User: The target is a DUF3892 domain-containing protein from Acetobacteraceae.

Target sequence: MSEKWAKYIIVAVRYNSSDKHIHSVKRCEDLGDKLGDSEVRTKNAIVNAIENKNLTYATAYQDESGEWVEGAKVSVVVVNGKKYLRTDSNKKEEDNLGNLPEF

Starting minibinder: NKFDFEKVVKKAMKYNSLSKKEKQALDAEIRKELLKAGFSPKEAENFLEFLFGLNDEELAQLLAAVEKGLDAFVAFLAGKGYTELISRVKAAQ

The predicted pose of the binder on its target:
């Protein structure tokens, strides 16, 4: 049985039409040896889960053989009073979850 | 057994201005109400994720939709991607 790398795994992203701000994501529960079914969740639901419910999120992508590869942990970064989802330590006024597929 | 979604959404209007402890207390309060109304633990968790994932503008839009009626409420849920909640909401009307 594989170790979990987070409670939830983000596998796809939907951006607002005019910029790089996240509207929603597809997330899966990390079941250890597999991912659960994908569910659509808004950006603010993710922020609330991380900040107020102590739930962990990470990203993942599929390699050439279709196997899931661990991406990076997701954190909430606050810049000028606004909250962003990021997988790096940079304090920029933008969301950035890496190069996930869009849906 | 009709569940009062308008009352619940009105309670949630203040959520984003609450402290972390107060947010957790409101979550627990509404969770108990949902369970009493026949939501499963998973359904209650999904509904709370939906509800507390809304900003203040979206909460106002949700309240208006709930006040308008079931069809508007269902459309709001679908628009946010919470299609798994639609059956439970219809059953709890």
């Amino acid at each position: 049985m594989s170790e979990k790398w987070a409670k939830y795994i983000i596998v796809a992203v939907r951006y607002n039409s005019s910029d790089k701000h996240i509207h929603s994501v597809k997330r899966c529960e990390d079941l250890g040896d597999k991912l659960g079914d994908s569910e659509v969740r808004t950006k603010n639901a993710i922020v609330n889960a991380i900040e107020n419910k102590n739930l962990t999120y990470a990203t993942a992508y599929q390699d050439e053989s279709g196997e899931w590869v661990e991406g990076a942990k997701v954190s909430v970064v606050v810049v000028n009073g606004k909250k962003y989802l990021r997988t790096d330590s940079n304090k920029k006024e933008e969301d950035n979850l890496g190069n996930l597929p869009e849906f | 057994n009709k569940f009062d979604f308008e009352k619940v959404v009105k309670k949630a209007m203040k959520y984003n201005s609450l402290s972390k402890k107060e947010k957790q207390a409101l979550d627990a309060e509404i969770r108990k109400e949902l369970l009493k109304a026949g939501f499963s633990p998973k359904e209650a968790e999904n509904f709370l994720e939906f509800l507390f994932g809304l900003n203040d503008e979206e909460l106002a839009q949700l309240l208006a939709a709930v006040e308008k009626g079931l069809d508007a409420f269902v459309a709001f849920l679908a628009g946010k991607g919470y299609t798994e909640l639609i059956s439970r909401v219809k059953a709890a009307q």

All structures and outcomes here are computed predictions, plausible but not verified by measurement.

The first step swaps in K20F and E45Q. Binder K20 touches target N52 and hydrogen-bonds to the E51 backbone, while binder E45 forms a salt bridge with target K53. Does this variant bind more tightly than the start?

Reply: No; predicted binding is far weaker, with no reliable placement on the target. Losing a hydrogen bond and a charge pair may explain it. The start remains the reference, meaning the best design so far.

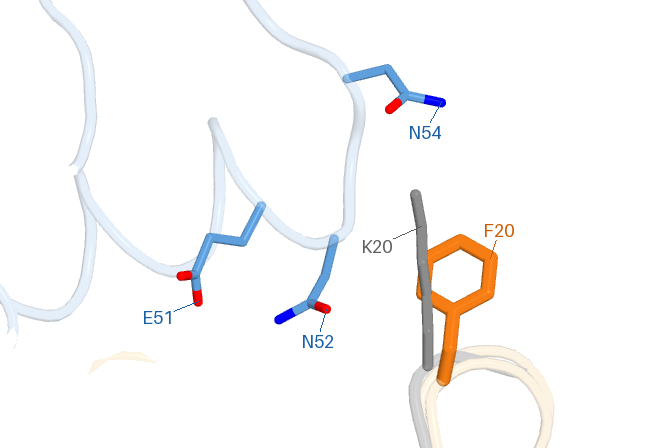
K20F overlaid on the reference pose near target E51, N52 and N54, with the old side chain gray, the new one orange and target residues blue. Each close-up shows one of several predicted models, with close polar atoms joined by dashes; the text follows the consensus of the predictions, so the two can differ.

User: Binder K23 grazes target N52, K80 grazes target V40 and T42, and G81 hardly reaches V40. What's the effect of K23F, K80F and G81W on binding?

Reply: Positive, as modelled, and all three carry forward. F23 rests against target N48 and N52, and F80 against target T42. W81 covers target H23, S24 and V40, and its backbone hydrogen-bonds to target R41. The rings probably bury enough surface to offset binder Y15 and K42 losing their contacts, though no single swap can be credited.

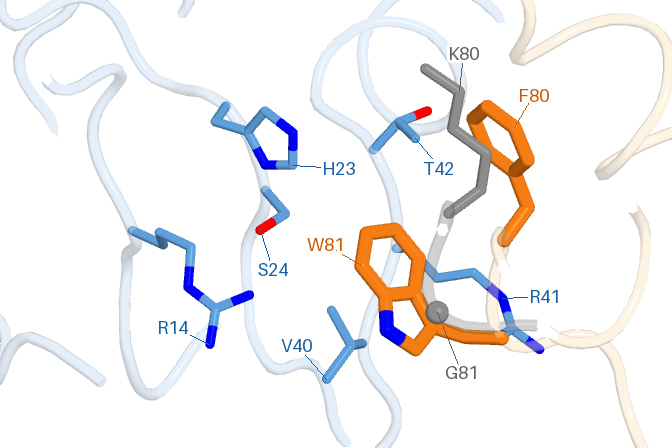
G81W and K80F with target R14, H23, S24, V40, R41 and T42.

User: Next come K20D and W81G. Binder K20 now touches target N52 and hydrogen-bonds to N54, and W81 covers the patch around target V40. Is binding diminished?

Reply: Yes, greatly diminished in the prediction, and the bound arrangement becomes uncertain. Glycine cannot replace the ring's packing, but the start also has G81, so the charge reversal at 20 may contribute.

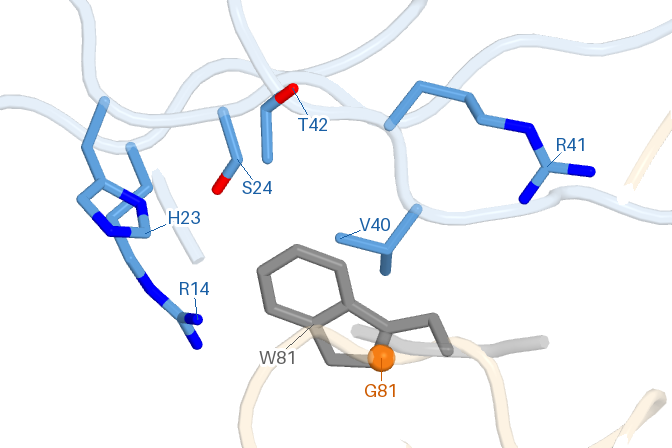
W81G with target H23, S24, V40 and R41.

User: Binder K10 has no consistent target contact, and F52 only brushes target N44 and N48. Does the K10E, F52D variant bind more tightly than the reference?

Reply: Yes, it is predicted to bind more tightly, and both swaps are kept. D52 forms a salt bridge with target K53 and backbone hydrogen bonds to target N44 and N48. Binder N16 also bonds to N44, while binder D27 loses its bridge to K53. E10 still has no steady partner, so D52 is the likelier cause.

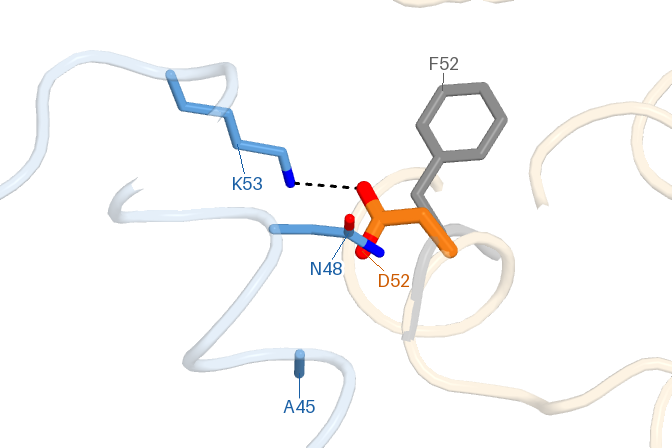
F52D with target A45, N48 and K53.

User: Binder F23 now lies against target N48, N52 and K53, and W81 spans target H23, S24 and V40 through T42. What's the effect of F23T with W81L?

Reply: Strongly negative, by prediction, with no convincing complex. Both replacements are smaller and lack a flat ring, so they probably cover these patches poorly.

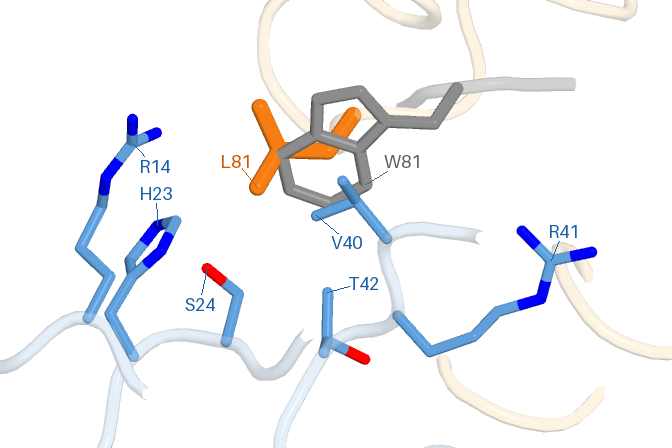
W81L with target H23, S24, V40, R41 and T42.

User: Is binding diminished by F23L with Y82D? Binder F23 sits on the patch around target N52, and Y82 both leans on and hydrogen-bonds to target R41.

Reply: Yes, expected binding drops sharply, and the binder finds no settled position. Aspartate could in principle pair with arginine, but it lacks tyrosine's reach and face. Either lost ring could be responsible.

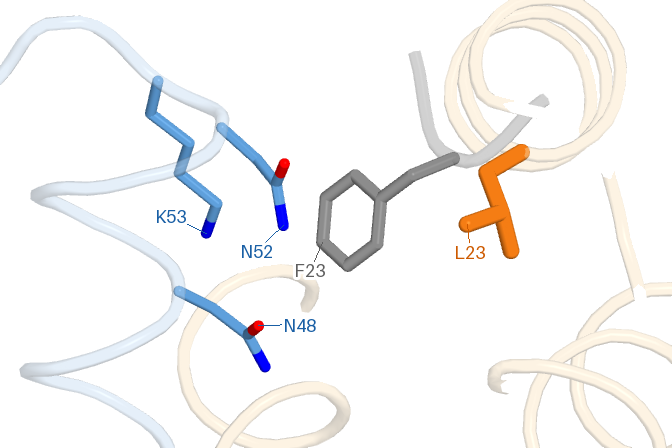
F23L overlaid on the reference pose near target N48, N52 and K53.

User: Binder E45 now only skims target K53, E49 forms salt bridges with target R27 and R41, and Y82 bonds to R41. Do E45L, E49D and Y82F together tighten binding?

Reply: No; computed binding is much weaker, and the new contacts cannot be trusted. Shortening the acid and removing the tyrosine hydroxyl may both loosen the hold on target R41.

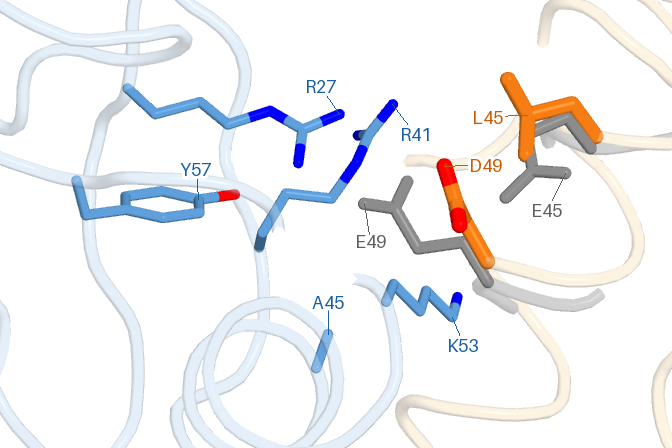
E49D and E45L overlaid on the reference pose near target R27, R41 and K53.

User: What's the effect of E49R with D52M? Binder E49 pairs with target R27 and R41, and D52 with target K53.

Reply: Very negative in the model, which yields no dependable complex. Both acids facing this basic patch are gone, and R49 would probably repel the target's arginines.

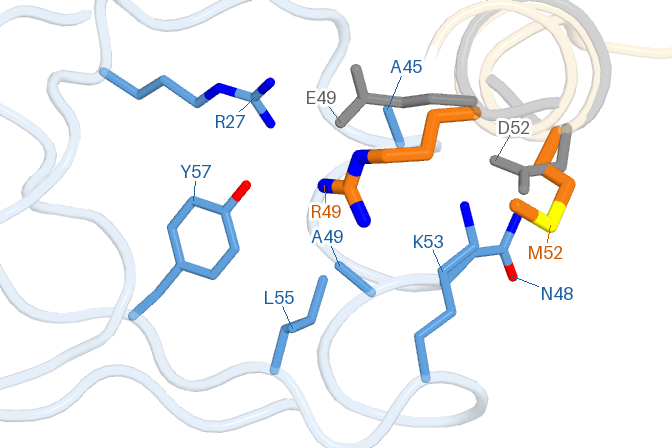
E49R and D52M overlaid on the reference pose near target R27, N48, K53 and Y57.

User: Now take D52L, G53F and W81N. Binder D52 bonds to target N44, N48 and K53, the G53 backbone bonds to target T42, and W81 covers the target's V40 patch. Is binding diminished?

Reply: Yes, predicted binding is heavily diminished, without a clear docking position. A lost salt bridge, crowding at 53 and lost ring packing are all plausible causes that this step cannot separate.

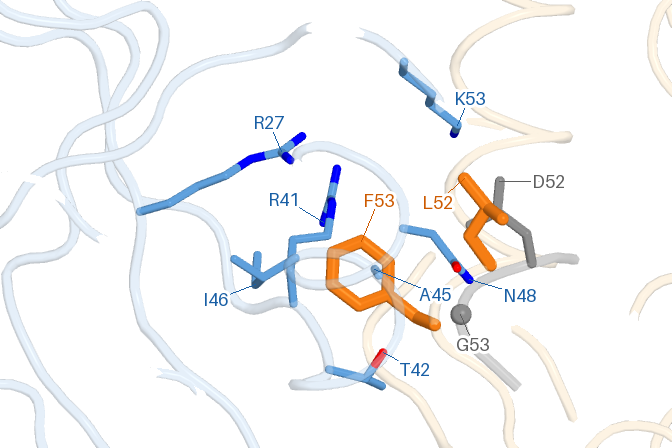
D52L and G53F overlaid on the reference pose near target T42, A45, N48 and K53.

User: Binder F23 contacts target N48, N52 and K53. Does F23H alone bind more tightly than the reference?

Reply: No; modelled binding is far weaker. H23 on the binder keeps only target N52. Binder D52 gains packing against target N48, but hydrogen bonds from binder N16 and D52 to target N44 disappear, as does the one from G53 to target T42. The larger, less polar phenyl ring seems to help seat the neighbouring backbone.

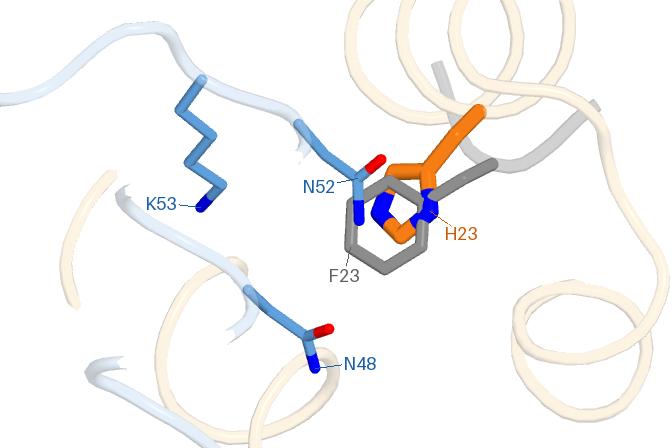
F23H with target N48, N52 and K53.

User: Binder Q24 hydrogen-bonds to the backbone of target N52, E49 pairs with target R27 and R41, and Y82 also holds R41. What's the effect of Q24I, E49D and Y82F?

Reply: Strongly negative, as computed, with the binder's placement unresolved. Isoleucine's side chain cannot hydrogen-bond. E49D and Y82F also recur from an earlier losing step, which casts suspicion on them without isolating either.

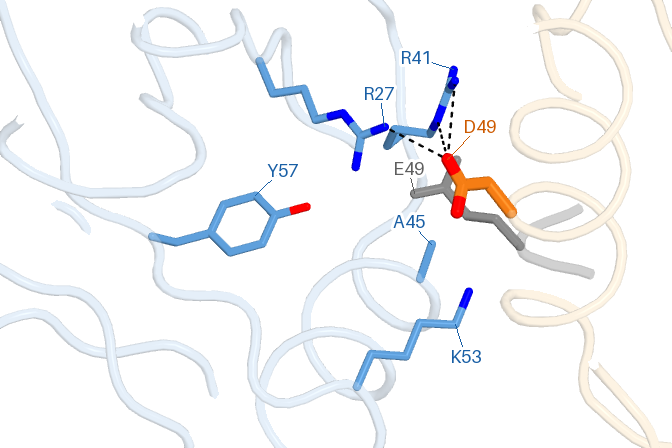
E49D with target R27, R41, A45, K53 and Y57.

User: Is binding diminished by Q24N with E49D? These shorten the binder side chains that reach target N52 and the two target arginines, while keeping Y82.

Reply: Yes, greatly diminished in the prediction. Yet N24 keeps its hydrogen bond, and D49 bridges target R27, R41 and K53. Binder W81 loses its packing on R41, and Y82 its hydrogen bond there. Binder K42 pairs with target E39 but also nears both arginines. The shorter side chains may disturb the fit around R41, though the contacts only partly explain so large a drop.

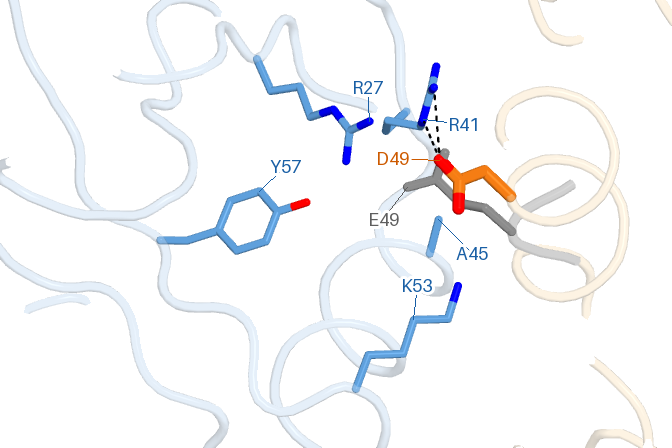
E49D with target R27, R41 and K53.

User: Binder D52 pairs with target K53 and makes backbone bonds to target N44 and N48. Does reverting it alone, D52F, tighten binding?

Reply: No; expected binding is much weaker. F52 makes only glancing contact with the two asparagines, binder N16 lets go of target N44, and W81 stops packing against target R41. Because E10 is still present, this supports position 52 as the source of the earlier gain.

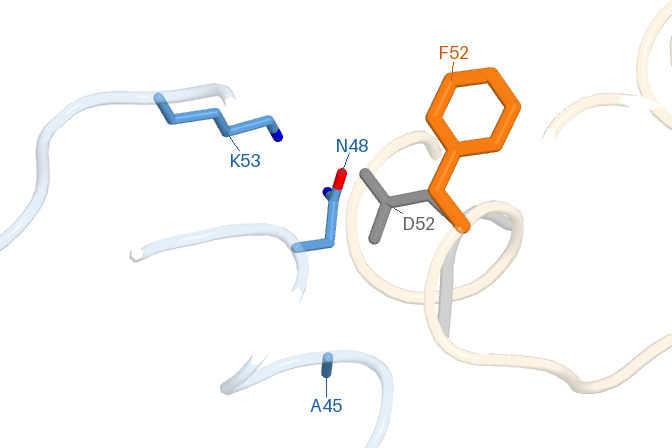
D52F with target A45, N48 and K53.

User: What's the effect of F23Y, D52N and F80M? Binder F23 and D52 both contact target N48 and K53, and F80 rests on target T42.

Reply: Very negative, by prediction, and no reliable complex emerges. The added hydroxyl may fit poorly, asparagine may be too short to hold K53 without a charge, or methionine may cover T42 less well. The cause stays open.

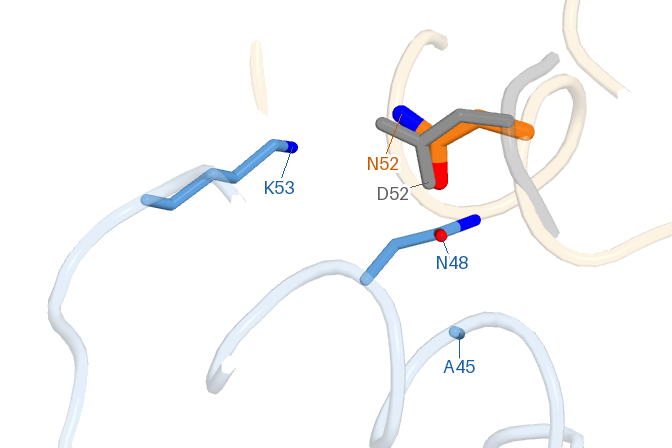
D52N with target A45, N48 and K53.

User: Is binding diminished by D52Q alone? It replaces the binder acid paired with target K53 by a longer, neutral amide.

Reply: No; predicted binding is enhanced, and this becomes the reference. Q52 keeps the backbone bonds to target N44 and N48, and both hydrogen-bonds to and lies along K53. The backbone of binder L54 gains a bond to N44. A polar group with enough reach apparently serves better here than charge alone.

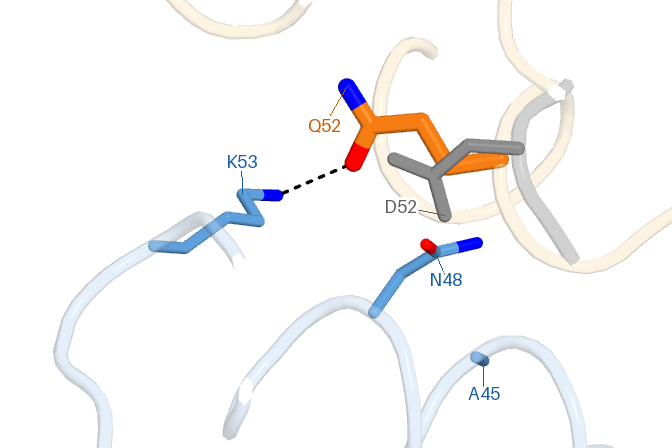
D52Q with target A45, N48 and K53.

User: Binder G53 hydrogen-bonds through its backbone to target T42. Does G53K bind more tightly than the reference?

Reply: No; computed binding is far weaker, with no well-defined bound position. Glycine probably lets the binder's third helix approach so closely that a long side chain has no room.

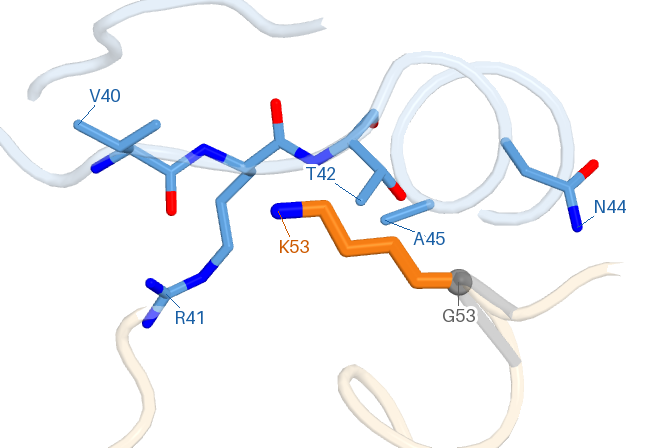
G53K overlaid on the reference pose near target V40, R41, T42, N44 and A45.

User: Which design is best overall, and what does this target want from a binder?

Reply: The best carries K10E, K23F, F52Q, K80F and G81W, and is predicted to bind far better than the start.

Final sequence: NKFDFEKVVEKAMKYNSLSKKEFQALDAEIRKELLKAGFSPKEAENFLEFLQGLNDEELAQLLAAVEKGLDAFVAFLAGFWYTELISRVKAAQ

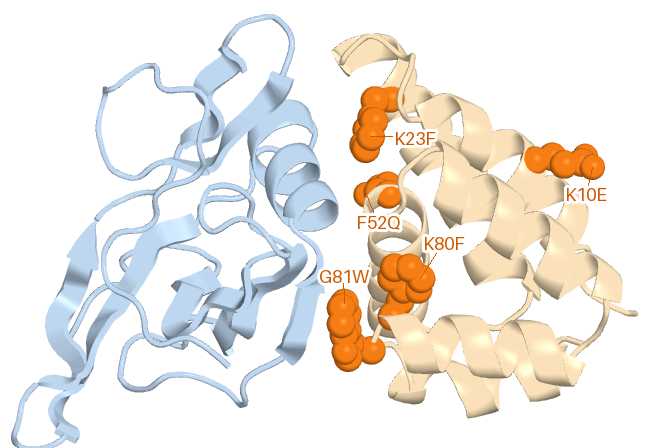
The final complex, with the target pale blue, the binder pale orange and side chains that differ from the start as orange spheres.

The predictions favor aromatic rings on two patches. Binder F23 covers target N48, N52 and K53 at the end of a helix, while binder F80, W81 and Y82 cover the target's strands around H23, S24 and V40 through T42. Of these rings, only F23 is tested alone.

For the target's basic residues, they favor glutamate at binder 49 facing R27 and R41, tyrosine at 82 bonding to R41, and a polar partner for K53 at binder 52, with glutamine ahead of aspartate. The binder backbone from 52 to 54 bonds to target T42, N44 and N48, and appears to need glycine at 53. Binder K20, Q24 and E45 add polar contacts around target N52 through N54.

They disfavor histidine at binder 23, phenylalanine at 52 and lysine at 53. With less certainty, since those swaps come in groups, they also argue against replacing the other rings, shortening E49 or reversing its charge.